Target: a maleylpyruvate isomerase family mycothiol-dependent enzyme from Nocardioides.

Target sequence: MLPTDPAERHRAVAATFTGLVEGAGDWEAPAPVDGWAARDVVDHLTTWFPSFVHAGSPYGWTRRQQASVDPVAAWREQCAAVQLLLDDPAQAESPFMHPQVGAARLDEAVDRFYTADVFMHSWDLARATGQTVDLDADFAADLLAGMRPIEEMLRASGQYGPAVPVAPEAGPVEQLMGFIGRDPS

Starting minibinder sequence: KKMTLKELFSLSKEELEKMSKEEIYEFFKNYLTEKFGEADEEDIEYYIMVFYLLQNWLYELKQ

Modelled complex:
Amino acid sequence: MLPTDPAERHRAVAATFTGLVEGAGDWEAPAPVDGWAARDVVDHLTTWFPSFVHAGSPYGWTRRQQASVDPVAAWREQCAAVQLLLDDPAQAESPFMHPQVGAARLDEAVDRFYTADVFMHSWDLARATGQTVDLDADFAADLLAGMRPIEEMLRASGQYGPAVPVAPEAGPVEQLMGFIGRDPS
Amino acid sequence: KKMTLKELFSLSKEELEKMSKEEIYEFFKNYLTEKFGEADEEDIEYYIMVFYLLQNWLYELKQ
Repeated sequence: MLPTDPAERHRAVAATFTGLVEGAGDWEAPAPVDGWAARDVVDHLTTWFPSFVHAGSPYGWTRRQQASVDPVAAWREQCAAVQLLLDDPAQAESPFMHPQVGAARLDEAVDRFYTADVFMHSWDLARATGQTVDLDADFAADLLAGMRPIEEMLRASGQYGPAVPVAPEAGPVEQLMGFIGRDPS
Repeated sequence: KKMTLKELFSLSKEELEKMSKEEIYEFFKNYLTEKFGEADEEDIEYYIMVFYLLQNWLYELKQ
């Protein structure tokens, strides 16, 4: 069971992803996302989220590492920067005022969008690099329940391909991965 | 006159920036009303938030 506090949840989810990053042997191996190599999983996370934070808050960090050059260093830099932000109540509890999505707490925005993305991409990185990962079943079920109402929007965006059927008895992680277009078999 | 979700996601960044916040709001209000019979403010704001998140990924990473 993952923590419910955003700072603690990121710490746990990011630690799992960090283990996969440190265990990766071939950053050029194909990932389950069409057209991606393993390094592109890290590049995605380290590219989109800093821009998102900058758009909605005065807080942020200057990226010094690039996943195209050193995906391990790039991930470690981002993991530390995000955790530092979340562990400081003055930043974590501050208004996140994204010009197009409105107001939230910064820690809630991180937890809802970024930590969830790290969780799901841990499966992708593990598959790309031939590693196993034990993802939290309850959190996977919660993510799937939240995503089902917005499925049409997810498909229309082009970010999520068609759902992949899974066995009726499949666990919540397999159900989530099939829903987002991955073949968990 | 009637824009689909797919057409909305097909807009370039420049085209999307020309749409007002009110136009985006009305789009999702109408979408949710059609899909679920009504649309409360919290759901509209959530769908708008998810829309811009997905667009940010699309423009930054071309997924």

All structures and effects on binding were computed predictions, not measurements.

## Trial 1

With Leu5 to Lys, Met49 to Phe, Asn56 to Ile and Gln63 to Trp, the predicted interface became far weaker. The binder could not be placed reliably. Its Leu5 had rested against target Glu152, Met153 and Ala156, and its Met49 against Val101 and Phe113. A charge at the first site or a rigid ring at the second may have fitted poorly.

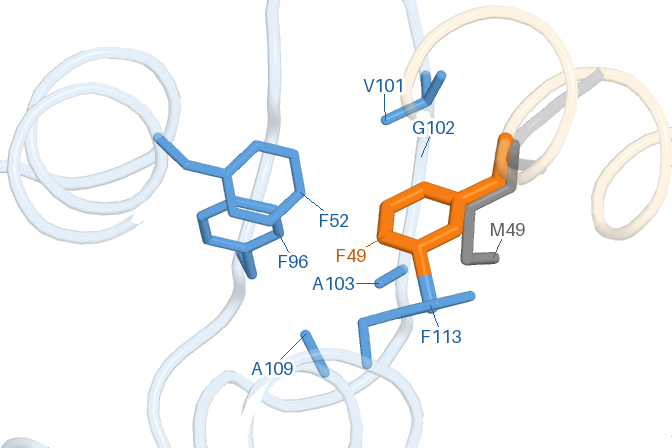
Met49 to Phe near target Phe52, Phe96, Val101 and Phe113, with the old side chain gray, the new one orange and target residues blue. Here and below, any dashes link polar atoms that lie close in one sampled model; some don't hold up in repeat predictions, and the text doesn't count them.

## Trial 2

Predicted affinity for Phe9 to Tyr, Tyr31 to Asn, Tyr47 to Phe and Met49 to Tyr fell far below the working design's. No dependable complex emerged. Binder Tyr31 had hydrogen-bonded to target Glu152, and Tyr47 to the backbone of target Pro149. Asparagine has less reach and phenylalanine lacks the hydroxyl, so both bonds were at risk.

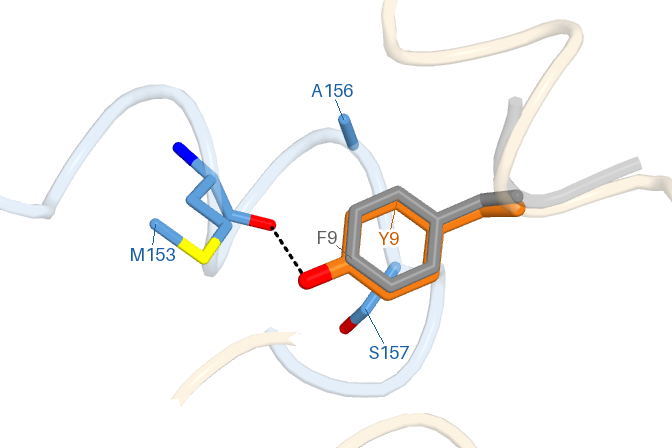
Phe9 to Tyr beside target Met153, Ala156 and Ser157.

## Trial 3

The binder carrying Leu5 to Val, Tyr31 to Ala, Leu53 to Gly and Gln63 to Asn was predicted to bind far more weakly. Its position was uncertain. Glycine removed the side chain that had met target Trp48, Phe52 and Phe113, and may have loosened the binder's fourth helix. Alanine could not replace the hydrogen bond to target Glu152.

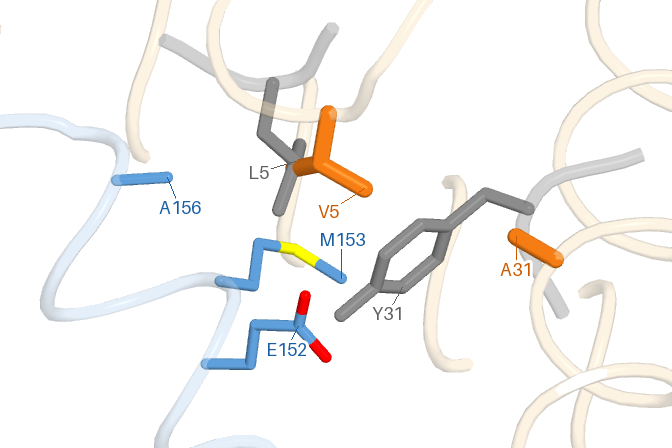
Leu5 to Val and Tyr31 to Ala near target Glu152, Met153 and Ala156.

## Trial 4

Under Leu53 to Met and Trp57 to Met, the modelled interface became stronger, and this became the working design. Binder Met53 kept leucine's three aromatic partners. Met57 retained target His44, Trp48 and Gln159 but gave up Asp117 and Tyr160. A flexible chain may have let the helix settle better than bulky tryptophan did, as binder Val50 and Tyr52 gained contacts with target Phe113 and His98, respectively.

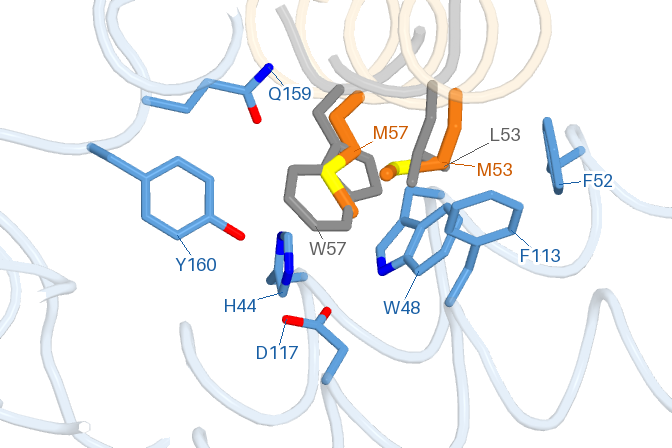
Trp57 to Met and Leu53 to Met among target His44, Trp48, Phe52, Phe113 and Gln159.

## Trial 5

Leu16 to Ile with Leu58 to Gln left predicted affinity about level with the working design, and the pair was not kept. Neither side chain at binder position 16 engaged the target steadily. Gln58 traded leucine's contact with target Gln159 for a hydrogen bond to the Ser157 backbone, while binder Leu54 lost its backbone bond to Gln159. These changes may have cancelled out.

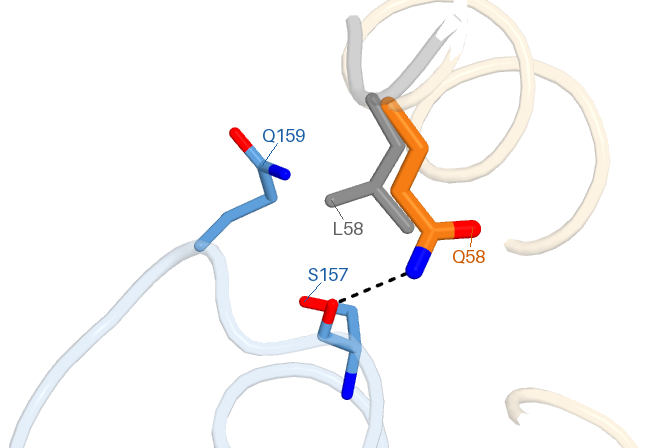
Leu58 to Gln beside target Ser157 and Gln159.

## Trial 6

With Met53 to Val, Asn56 to Thr, Tyr59 to Leu and Leu61 to Arg, the binder was predicted to bind more strongly, and became the working design. Val53 still met the same aromatic cluster. Thr56 lay against target Trp48 and Phe52, giving up asparagine's hydrogen bonds to Ser51 and the Trp48 backbone. Binder position 59 stayed off the interface.

Where binder Leu61 had only grazed target His44, the longer Arg61 reached Trp36 and hydrogen-bonded to Gln159. That was a plausible source of the gain, though it was not tested alone.

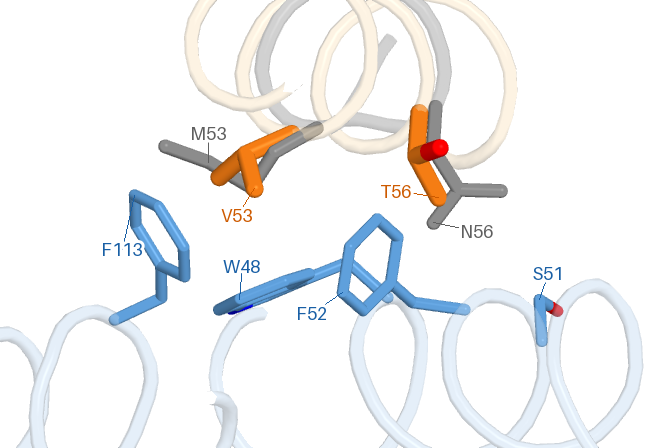
Met53 to Val and Asn56 to Thr against target Trp48, Ser51, Phe52 and Phe113.

## Trial 7

Leu5 to Arg, Phe51 to Tyr, Met57 to Ser and Leu58 to Ile made the predicted interface far weaker. No reliable binding arrangement was found. Serine was probably too short to cover target His44 and Trp48 as binder Met57 had, and arginine brought a charge to the largely nonpolar contact around target Met153.

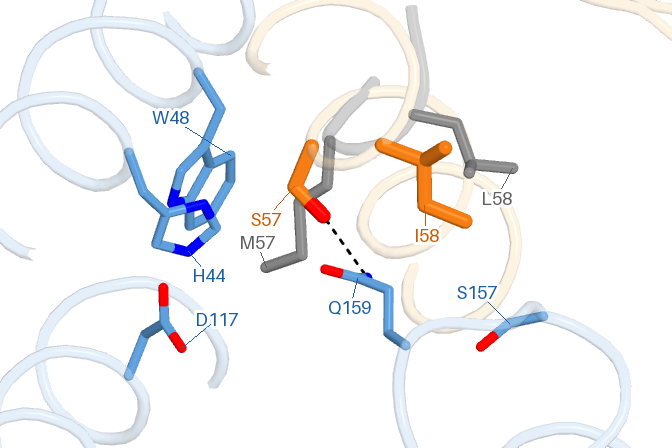
Met57 to Ser and Leu58 to Ile near target His44, Trp48, Ser157 and Gln159.

## Trial 8

Computed affinity improved with Lys21 to Phe, Ile48 to Met, Tyr52 to Leu and Leu58 to Gln, and all four entered the working design. Binder Leu52 kept target His98, left Gln100 and gained Phe52, Phe96 and Val101, a hydrophobic patch suited to leucine. Binder Phe21 and Met48 also reached Val101, while the backbones of Leu16 and Met19 hydrogen-bonded to target Gln100.

Gln58 again bonded to the target's Ser157 backbone. Since it had brought no clear gain in trial 5, the closer fit around target Val101 seemed the likelier explanation.

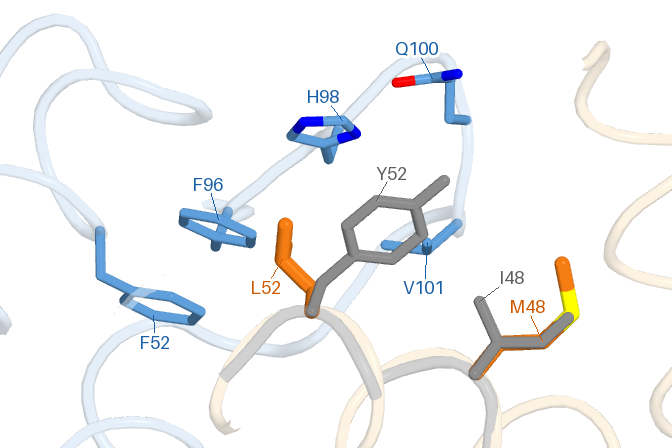
Tyr52 to Leu and Ile48 to Met near target Phe52, Phe96, His98, Gln100 and Val101.

## Trial 9

The combination of Leu5 to Ala, Phe9 to Ile, Glu17 to Asp and Leu54 to Ile was predicted to bind more weakly than the working design. The first three kept their partners, but Ile54 lost target Ser157 and Gln159. Binder Tyr31 and Lys35 also lost their hydrogen bond and salt bridge to target Glu152, and Tyr47 its bond to Pro149, suggesting a shift along this edge.

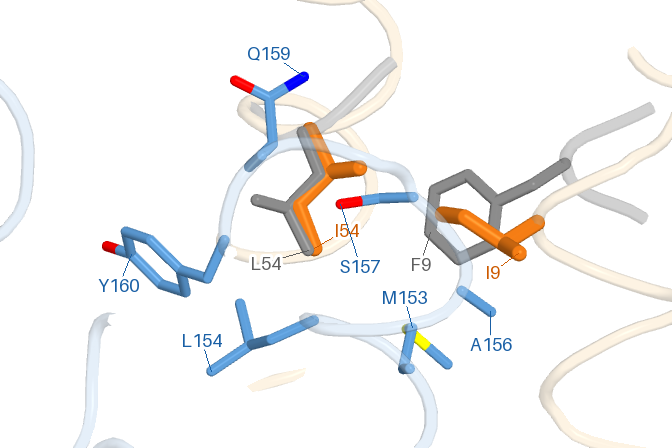
Leu54 to Ile and Phe9 to Ile near target Met153, Leu154, Ala156, Ser157 and Gln159.

## Trial 10

Under Leu5 to Trp, Met48 to Glu, Leu52 to Ile and Lys62 to Gln, the modelled interface weakened sharply. Trp5 added target Ala156, but Ile52 exchanged target Phe96 for Gln100, and Glu48 set a charge against nonpolar Val101. Neutral Gln62 lost lysine's salt bridge to target Asp43. Any of the last three mutations could have contributed.

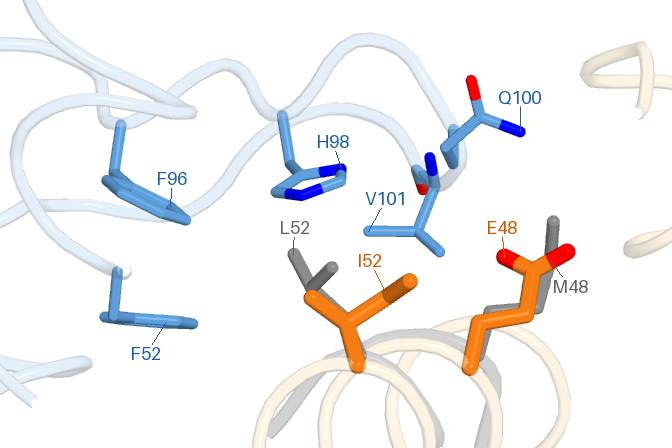
Leu52 to Ile and Met48 to Glu near target Phe52, Phe96, His98 and Val101.

## Trial 11

Predicted affinity dropped steeply with Ile24 to Thr and Phe28 to Leu. Both lay in the binder's third helix. Thr24 lost contact with target Gln100, Leu28 only brushed target Met153, and binder Leu16 lost its backbone bond to Gln100. The larger hydrophobic side chains may have braced the binder's fold as well as touching the target.

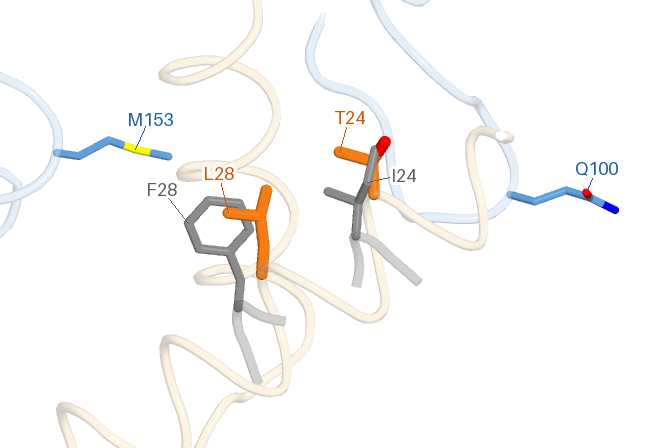
Ile24 to Thr and Phe28 to Leu with target Gln100 and Met153.

## Trial 12

The binder with Met19 to Ile, Phe36 to Tyr, Val50 to Ile and Phe51 to Trp was expected to bind more weakly. Tyr36 remained marginal, Ile50 kept target Phe113, Ile150 and Met153, and Trp51 met Met153 more fully. However, binder positions 16, 19, 21 and 24 all lost their hold on target Gln100, which probably outweighed the added contacts.

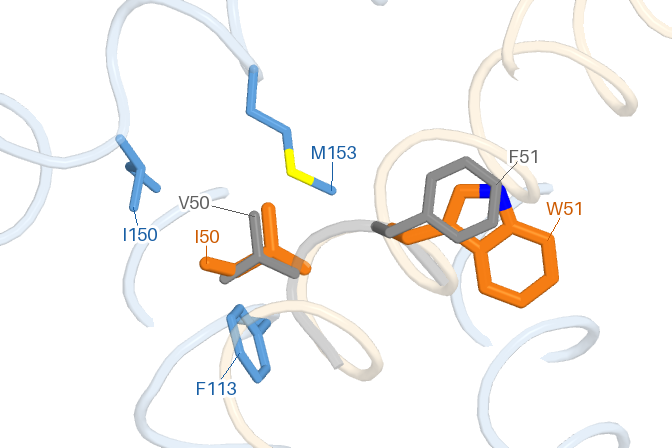
Val50 to Ile and Phe51 to Trp beside target Phe113, Ile150 and Met153.

## Trial 13

With Tyr31 to Lys, Tyr47 to Ile, Met48 to Leu and Glu60 to Leu, the predicted interface became much weaker. The binder's placement was unreliable. The mutations removed groups that had made three hydrogen bonds: Tyr31 to target Glu152, Tyr47 to the Pro149 backbone and Glu60 to Ser51. Lysine could in principle pair with Glu152, but did not rescue this combination.

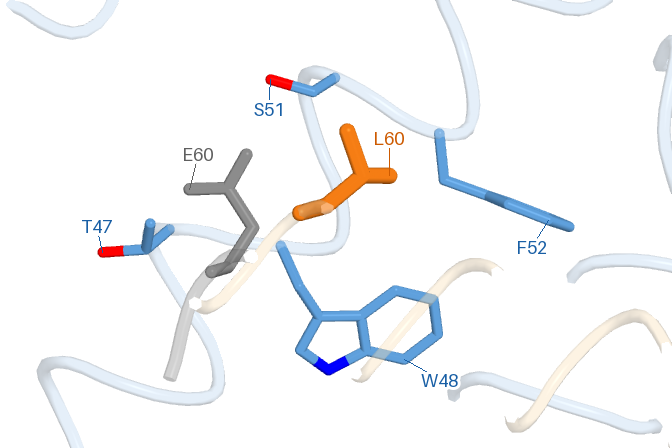
Glu60 to Leu near target Thr47, Trp48, Ser51 and Phe52.

## Trial 14

Lys6 to Arg, Phe9 to Met, Met57 to Leu and Gln58 to Tyr brought a large decline in computed affinity. Binder positions 6 and 9 kept their partners. Leu57 no longer reached target His44, and Tyr58 lost the bond to the Ser157 backbone. Binder Met49 also left target Phe52 and Ala103, suggesting that the fourth helix sat less snugly.

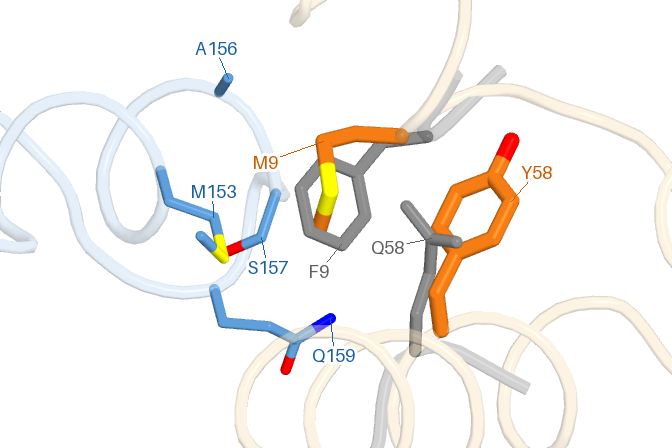
Phe9 to Met and Gln58 to Tyr near target Met153, Ala156, Ser157 and Gln159.

## Trial 15

With Leu52 to Val and Leu54 to Ile, the binder was predicted to bind far more weakly than the working design. Val52 fell short of target Phe96. Ile54 kept only target Ser157, losing Met153, Leu154 and Gln159. Both replacements branch close to the backbone and, as in trials 9 and 10, that shape seemed unable to match leucine's reach.

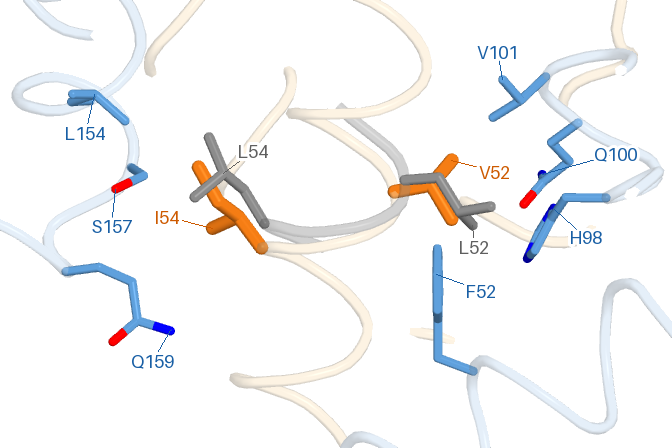
Leu52 to Val and Leu54 to Ile among target Phe52, His98, Val101, Leu154 and Ser157.

## Trial 16

Under Phe21 to Leu, Leu52 to Lys, Leu54 to Thr and Arg61 to Ala, the modelled interface became far weaker. Leu21 lost target Val101, charged Lys52 kept only His98, and Thr54 lost Met153 and Leu154. Ala61 gave up target Trp36 and Gln159, and both backbone bonds to Gln100 disappeared. The damage probably came from several sites.

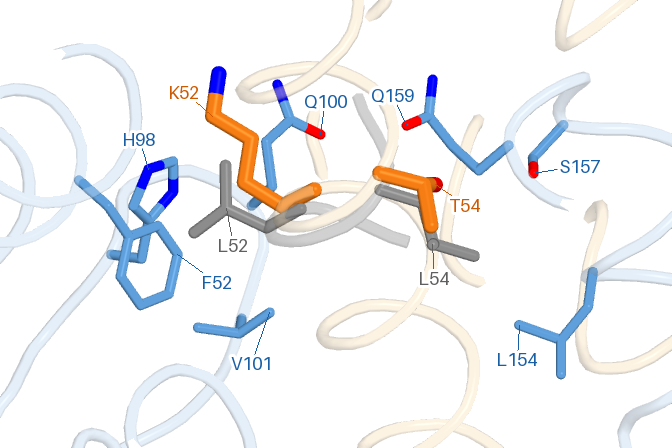
Leu54 to Thr and Leu52 to Lys near target Phe52, His98, Val101, Leu154 and Ser157.

## Final design and preferences of the target

The best design came from trial 8 and included the mutations retained from trials 4 and 6. It was predicted to bind far more strongly than the starting binder, with a confidently modelled interface.

Final sequence: KKMTLKELFSLSKEELEKMSFEEIYEFFKNYLTEKFGEADEEDIEYYMMVFLVLQTMQLERKQ

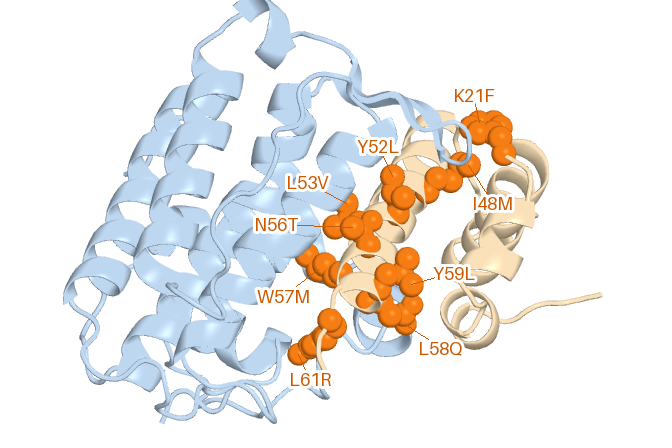
The whole final complex, with the target pale blue, the binder pale orange and side chains differing from the start as orange spheres.

Mutations always came in groups, so preferences at single positions remained inferences. The predictions favored a largely hydrophobic fourth helix on the binder: Met49, Val50 and Val53 around target Phe113, leucine at 52 reaching target Phe96 and Val101, leucine at 54 against target Met153 and Leu154, and flexible methionine at 57 beside target His44 and Trp48. Nonpolar binder Leu5, Phe9 and Phe28 covered Met153, while Phe21 and Met48 covered Val101.

Around this core, the favored design had polar anchors from binder to target: Tyr31 and Lys35 to Glu152, Tyr47 to Pro149, Glu60 to Ser51, Arg61 to Gln159, Lys62 to Asp43, and the backbones of residues 16 and 19 to Gln100.

The predictions disfavored combinations that put side chains branched near the backbone at binder positions 52 or 54, charges at 5, 48 or 52, aromatic rings at 49, or very small residues at 53 or 57, as well as those that shrank Ile24 and Phe28 or removed the polar anchors.